Scientist: One glutamate on a target helix meets two tyrosines, a leucine and an arginine from our starting nanobody. The target is a fluoroacetyl-CoA-specific thioesterase-like domain-containing protein from Eubacteriales.

The target sequence is MENKTASKTIRVEEEQLACAMGSGSLFVLATPAVAALMEGAAAQLAQELLSSDELTTVGTQISIEHTSPTPLGAEVTAVARLVKTDGRFFYFDVSASDKKGEIAKGTHTRVSVKAVKFQDKADSKFDEV

The nanobody starts as EVQLVESGGGLVQPGGSLTLSCAASGSISSFEYVAWYRQAPGKKRELVAGITSDGTLYYMDSVKGRFTISRDNAKNSVYLQMNSLRAEDTAVYYCAATRIDSSFRRYRYWGQGTLVTVSS

Predicted complex (target, then binder):
């Protein structure tokens, strides 16, 4: 199976800093913002692989190690690589880097769902008869 | 509602100094951080300096060593001391305070801005 990848690049904005996300007290790119970028790359790749416009994917697991800080204004690129598919499940290796190299790595799983039906189920979760 | 009022802007020669003040109507210690921003005509707004509730400081590279942010919790005020001013520091300066609630919703409160002009 040919390796498939997708990438997503951002410049770090203030809203992605730990102090601005409430996840820490420093003016550095927040770990949850790195995870969101990595998931975004994987979601983009998964969407390209789907055979029907009725389908989308939702994340079921993400695990990352964030090992290097990145300051405001720096460019960060996340890469998702498809490892395998198993039925409706897509398994990815994910990584992110800035100009000085890798800042994070991890794994991510997504599952395909019917978009409208899945949204309706979520919207009605707490309805009573 | 929190209101922020900036003061201290004006016309100054290159190499001069100004102190900007930002007075808040409520306790500034309740915000995750308070910061000064600036916007020159035709430019994007940029974060100049910030101070978090636990005292962590931020400065953009071009102002390091020239600008100092500080706060006085008793007066509910944040200050920006600007020294060695340059023409490129000319901008409208805004004070803003950011609060994150227990649901991680972000609220930001802006002042009206104060103009700083650095010109011979």
């Amino acid at each position: 199976m040919e390796n498939k990848t997708a990438s997503k690049t951002i410049r770090v904005e203030e809203e992605q800093l730990a102090c601005a996300m409430g996840s820490g007290s420093l003016f550095v790119l927040a770990t949850p913002a790195v995870a969101a970028l990595m998931e975004g790359a994987a979601a983009q790749l998964a969407q390209e692989l789907l055979s029907s416009d009725e389908l989308t994917t939702v994340g079921t697991q993400i695990s990352i190690e964030h090992t290097s800080p990145t300051p405001l204004g720096a460019e960060v690129t996340a890469v998702a690589r498809l490892v395998k598919t198993d039925g409706r499940f897509f398994y990815f290796d994910v990584s992110a880097s800035d100009k000085k190299g890798e800042i994070a790595k991890g794994t991510h799983t997504r599952v395909s769902v019917k978009a409208v039906k899945f949204q309706d189920k979520a919207d009605s979760k707490f309805d009573e008869v | 509602e929190v209101q922020l009022v900036e003061s201290g802007g004006g016309l100054v020669q290159p190499g001069g100094s100004l102190t900007l003040s930002c007075a808040a109507s409520g306790s500034i210690s309740s915000f995750e951080y308070v910061a000064w921003y600036r916007q020159a005509p035709g430019k994007k707004r940029e974060l100049v300096a910030g101070i978090t509730s636990d005292g962590t400081l931020y400065y953009m590279d071009s102002v390091k060593g020239r600008f100092t942010i500080s706060r006085d919790n008793a007066k509910n005020s944040v200050y920006l001391q600007m020294n060695s001013l340059r023409a490129e520091d000319t901008a409208v300066y805004y004070c803003a305070a950011t609060r994150i609630d227990s649901s991680f919703r972000r609220y930001r409160y802006w002042g009206q801005g104060t103009l700083v002009t650095v010109s011979s």

Colleague: That is target Glu14, and the site also includes a loop carrying Phe27. Every complex here is a computed model, so every binding outcome is a prediction rather than a measurement.

Scientist: The first step is Glu32Leu in the binder's CDR1, where the glutamate only grazes target Cys19. Does it hurt binding?

Colleague: Yes, predicted binding suffers badly. No reliable complex emerges, and so slight a contact doesn't explain the loss.

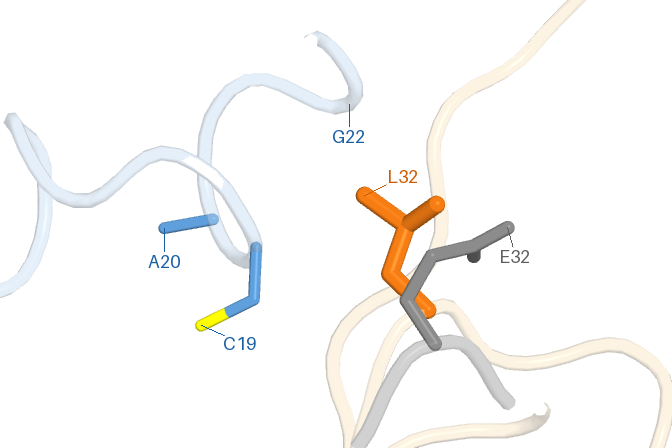
Glu32Leu beside target Cys19, Ala20 and Gly22, with the old side chain gray, the new one orange and target residues blue. Only one of the repeated predictions is pictured each time, with dashes for its possible hydrogen bonds; the text follows the consensus of the predictions, so the two can differ.

Scientist: In CDR2, Leu57 brushes target Phe27. What's Leu57Val likely to do?

Colleague: Likely nothing much, so the starting design remains the parent, the one each step builds on. Valine makes no lasting contact and binder Leu47 loses touch with target Leu72, apparently at little cost.

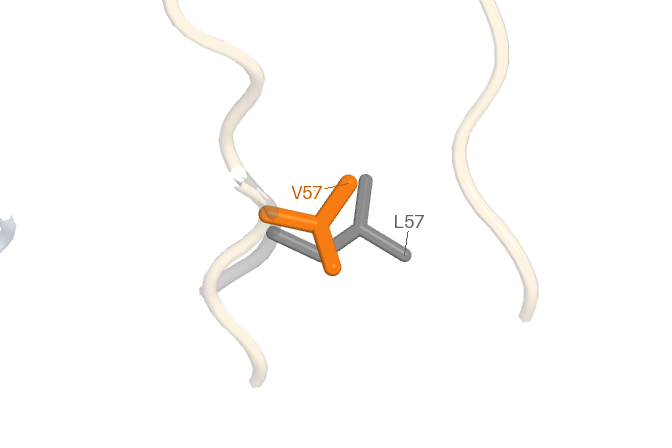
Leu57Val, with no target residue near enough to draw.

Scientist: Leu57Phe comes with Tyr58Asn, replacing a tyrosine that rests against target Phe27 and Leu72. Stronger or weaker than the parent?

Colleague: Much weaker in the prediction, with no dependable placement. Losing a ring between two hydrophobic side chains is a plausible cause, but neither substitution is isolated.

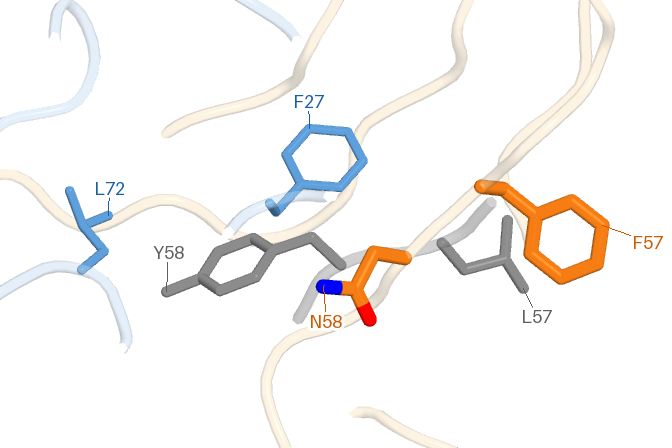
Tyr58Asn and Leu57Phe with target Phe27 and Leu72.

Scientist: CDR3's Phe104 lightly touches target Met21 and Gly22. Is Phe104His a tighter or looser binder?

Colleague: Far looser, as modelled, and its position is uncertain. The more polar ring may disturb the loop's own packing, since the faint target contacts explain little.

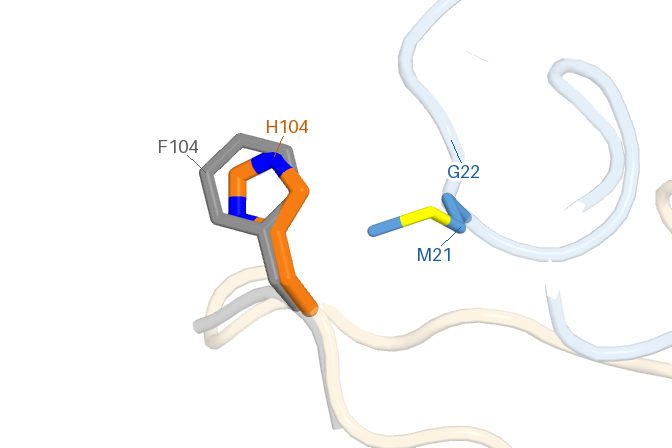
Phe104His with target Met21 and Gly22.

Scientist: CDR1's Tyr33 hydrogen-bonds to target Glu14 and lies against it, Cys19, Ala20 and Phe27. Before I order Tyr33Ala, does it hurt binding?

Colleague: Yes, the predicted loss is large, with no convincing complex. Alanine has neither hydroxyl nor ring, so it probably can't link the target's helical patch to its loop.

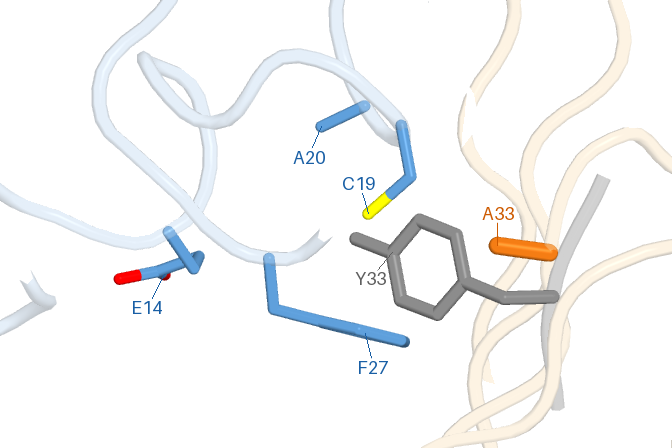
Tyr33Ala with target Glu14, Cys19, Ala20 and Phe27.

Scientist: CDR3's Arg106 leans on target Glu15 and hydrogen-bonds to the backbone of Glu15 and Ala20. What's Arg106Val likely to do, together with Leu57Ile at the interface's edge?

Colleague: Likely diminish binding sharply, and the model finds no trustworthy fit. Valine's side chain can't donate those hydrogen bonds, which may be the reason, though Leu57Ile could contribute.

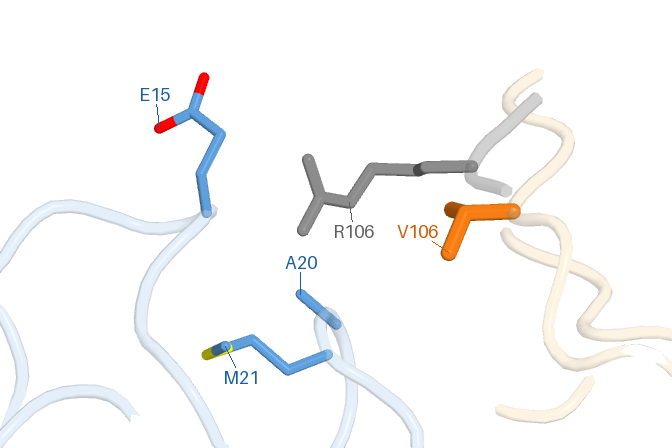
Arg106Val with target Glu15, Ala20 and Met21.

Scientist: Now take Gly50Ile, Asp54Tyr and Tyr58Ser in CDR2, with Ile100Thr in CDR3. Gly50 skims target Phe27, Asp54 hydrogen-bonds to Ser25, Tyr58 covers Phe27 and Leu72, and Ile100 meets Gly22. Stronger or weaker?

Colleague: Much weaker by prediction, with no clear binding arrangement. Lost packing, a lost hydrogen bond or crowding could each be responsible.

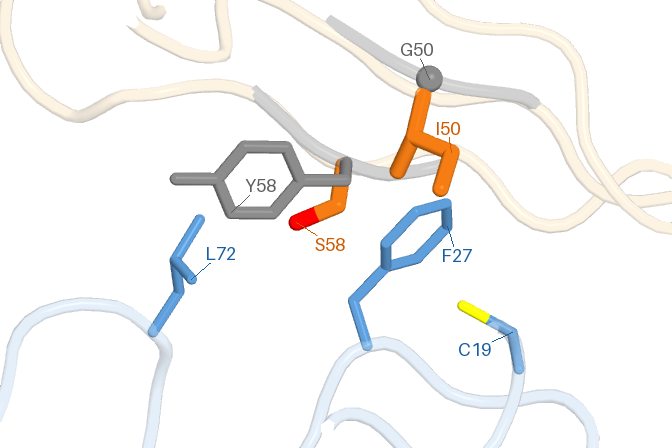
Tyr58Ser and Gly50Ile, overlaid on the parent's pose, with target Cys19, Phe27 and Leu72.

Scientist: Tyr33Val and Tyr58Leu replace both binder rings that touch target Phe27. Tighter or looser than the parent?

Colleague: Far looser, the prediction says, with no credible docking. Hydrophobicity alone seems a poor replacement for this pair, though their shares can't be separated.

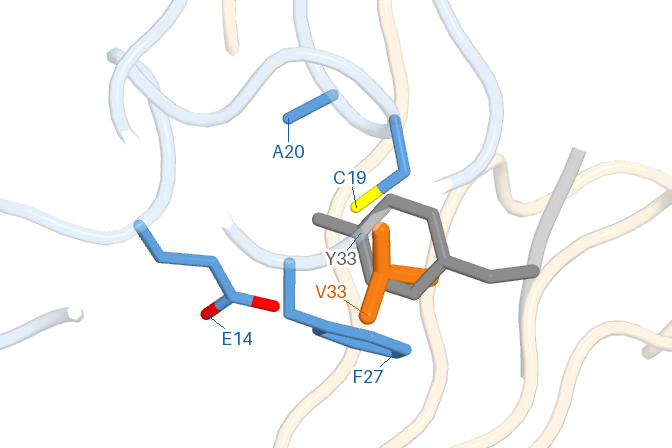
Tyr33Val with target Glu14, Cys19, Ala20 and Phe27.

Scientist: Phe104Gly removes the binder ring that grazes target Met21 and Gly22. Does that hurt binding?

Colleague: Yes, computed binding suffers greatly, and the complex is again unresolved. With histidine also losing, I'd infer that phenylalanine helps hold CDR3 in shape.

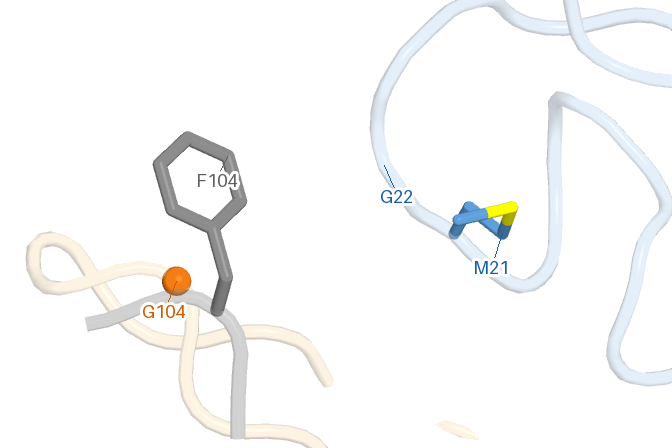
Phe104Gly with target Met21 and Gly22.

Scientist: CDR3's Arg108 forms salt bridges with target Glu14 and Glu15. What's Arg108Lys likely to do?

Colleague: Likely enhance binding, and on that prediction it becomes the parent. Lysine keeps the positive charge but pairs only with Glu14. It may fit that glutamate better, although the contacts alone don't explain the gain.

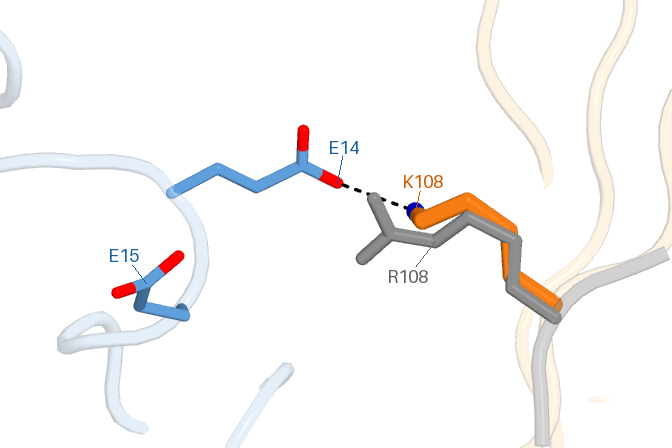
Arg108Lys with target Glu14 and Glu15.

Scientist: In CDR2, Thr52 sits against target Phe27 and Asp54 hydrogen-bonds to Ser25. Is Thr52Asn with Asp54Glu stronger or weaker?

Colleague: Stronger, as predicted, and both carry forward. Asn52 stays against Phe27 and adds a hydrogen bond to Ser25's backbone, while Glu54 keeps a bond to Ser25. Loops often leave backbone groups available to an amide, so the added bond may help, but so might glutamate's longer reach.

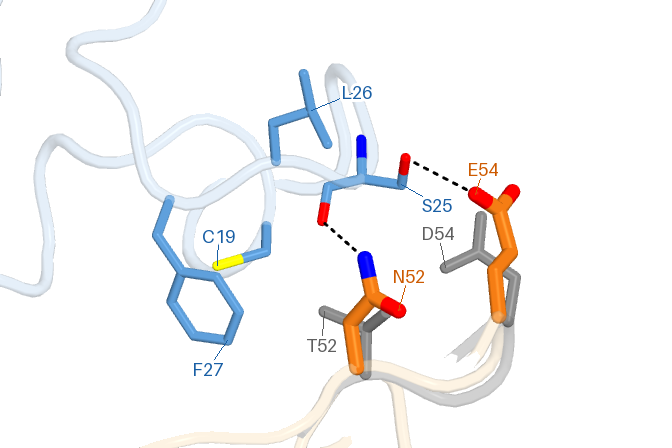
Thr52Asn and Asp54Glu with target Cys19, Ser25, Leu26 and Phe27.

Scientist: CDR3's Arg99 has no persistent target contact. Is Arg99Tyr tighter or looser than this parent?

Colleague: Looser in the model, so arginine stays. Tyrosine makes no lasting contact either, although binder Ile100 gains packing against target Ala20 and Met21. That doesn't explain the loss, which might reflect altered charge or loop shape.

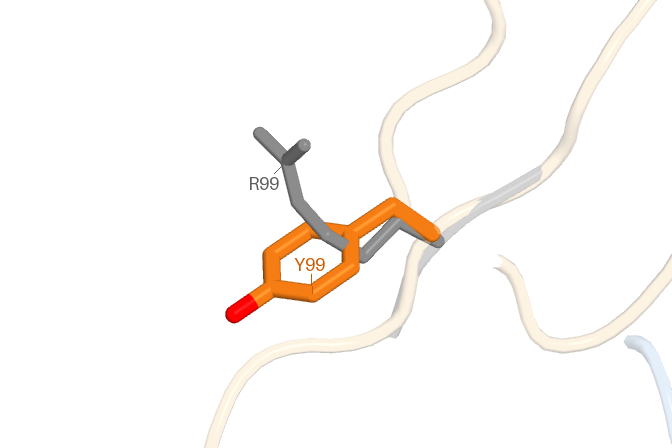
Arg99Tyr, with no target residue near enough to draw.

Scientist: Binder Tyr33 spans target Glu14 and Phe27, and Asn52 holds Ser25 and Phe27. Before I order Tyr33Trp with Asn52Tyr, do they hurt binding?

Colleague: Yes, expected binding falls steeply, and no reliable pose remains. Two larger rings may crowd Phe27 or break the existing hydrogen bonds, but neither can be blamed alone.

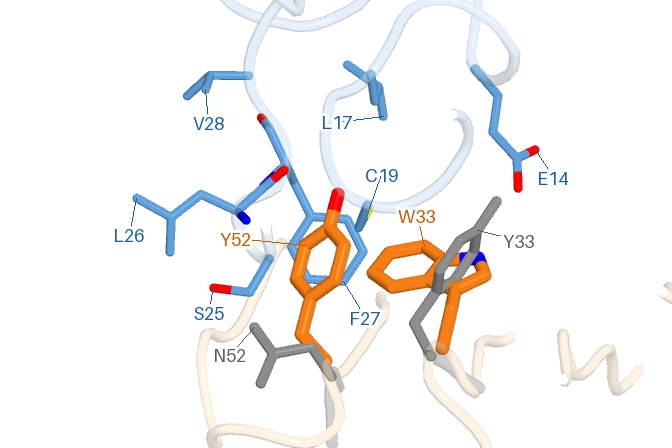
Asn52Tyr and Tyr33Trp, overlaid on the parent's pose, with target residues including Glu14, Cys19, Ser25 and Phe27.

Scientist: What are Glu32Asn, Thr56Val, Ile100Val and Tyr107Thr likely to do together? Glu32 brushes target Cys19, CDR2's Thr56 rests on Leu26, Ile100 meets Gly22, and CDR3's Tyr107 has no regular partner.

Colleague: They're predicted to enhance binding, and all four join the parent. Asn32 grazes Cys19 and Gly22, Val56 stays on Leu26, Val100 lies against both Met21 and Gly22, and Thr107 still lacks a partner. Valine may suit the nonpolar Leu26, and shedding a negative charge may help at an acidic site, but no substitution earns individual credit.

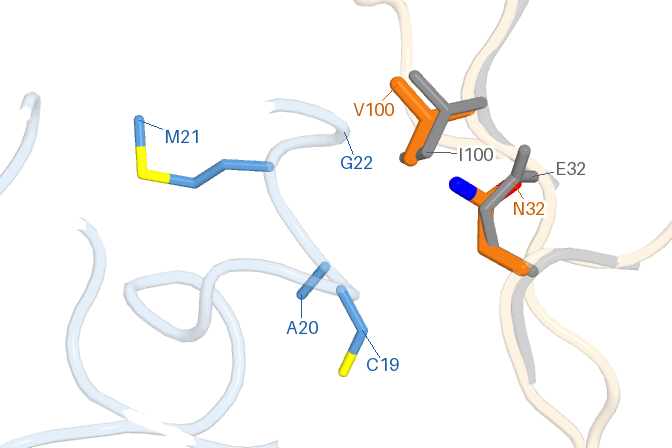
Ile100Val and Glu32Asn with target Cys19, Ala20, Met21 and Gly22.

Scientist: Binder Gly50 skims target Phe27, while Tyr58 covers Phe27 and Leu72. Is Gly50Leu with Tyr58Val stronger or weaker?

Colleague: Weaker by prediction, so the parent stands. Both new side chains meet Phe27, and binder Arg106 regains a hydrogen bond to Glu15's backbone. However, position 58 loses Leu72, and binder Leu47 loses both Glu14 and Leu72, which probably outweighs the gains.

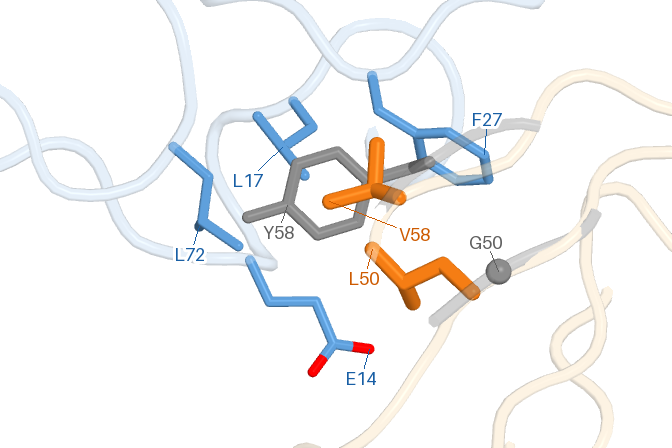
Tyr58Val and Gly50Leu with target Glu14, Leu17, Phe27 and Leu72.

Scientist: Which design comes out best?

Colleague: The one carrying Glu32Asn, Thr52Asn, Asp54Glu, Thr56Val, Ile100Val, Tyr107Thr and Arg108Lys. It is predicted to bind far better than the start, with moderate confidence in its interface.

Its sequence is EVQLVESGGGLVQPGGSLTLSCAASGSISSFNYVAWYRQAPGKKRELVAGINSEGVLYYMDSVKGRFTISRDNAKNSVYLQMNSLRAEDTAVYYCAATRVDSSFRRTKYWGQGTLVTVSS

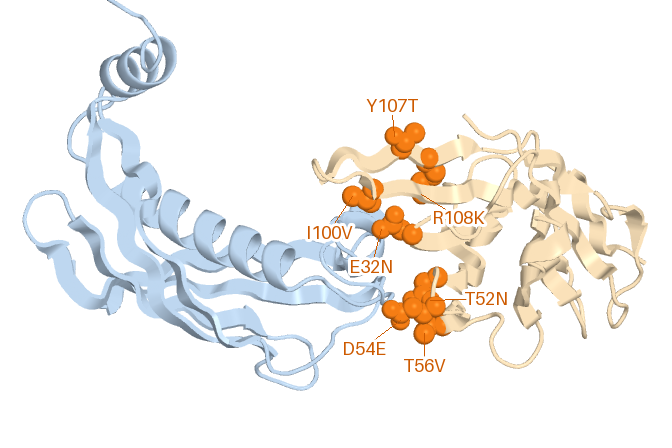
The final complex, with the target pale blue, the binder pale orange and side chains that differ from the start as orange spheres.

Scientist: So what does this target want from a binder?

Colleague: The predictions favor surrounding target Glu14 with hydrogen bonds from Tyr33 and framework Tyr37, packing from Leu47, and a positive charge at 108, preferably lysine. Nearby, binder Arg106 supplies a long donor to Ala20's backbone.

Around target Phe27 and Leu72, they favor keeping the rings of Tyr33 and Tyr58. The best model also offers polar Asn52 and Glu54 to Ser25, and small nonpolar valines at 56 and 100 to Leu26 and the Met21–Gly22 stretch, though these are supported only in combination.

They argue against replacing binder Tyr33 or Tyr58, or shortening Arg106, with much of that evidence also coming from combined substitutions. Nor is a peripheral residue necessarily free to change: leucine at 32, tyrosine at 99, and histidine or glycine at 104 each weaken predicted binding on their own.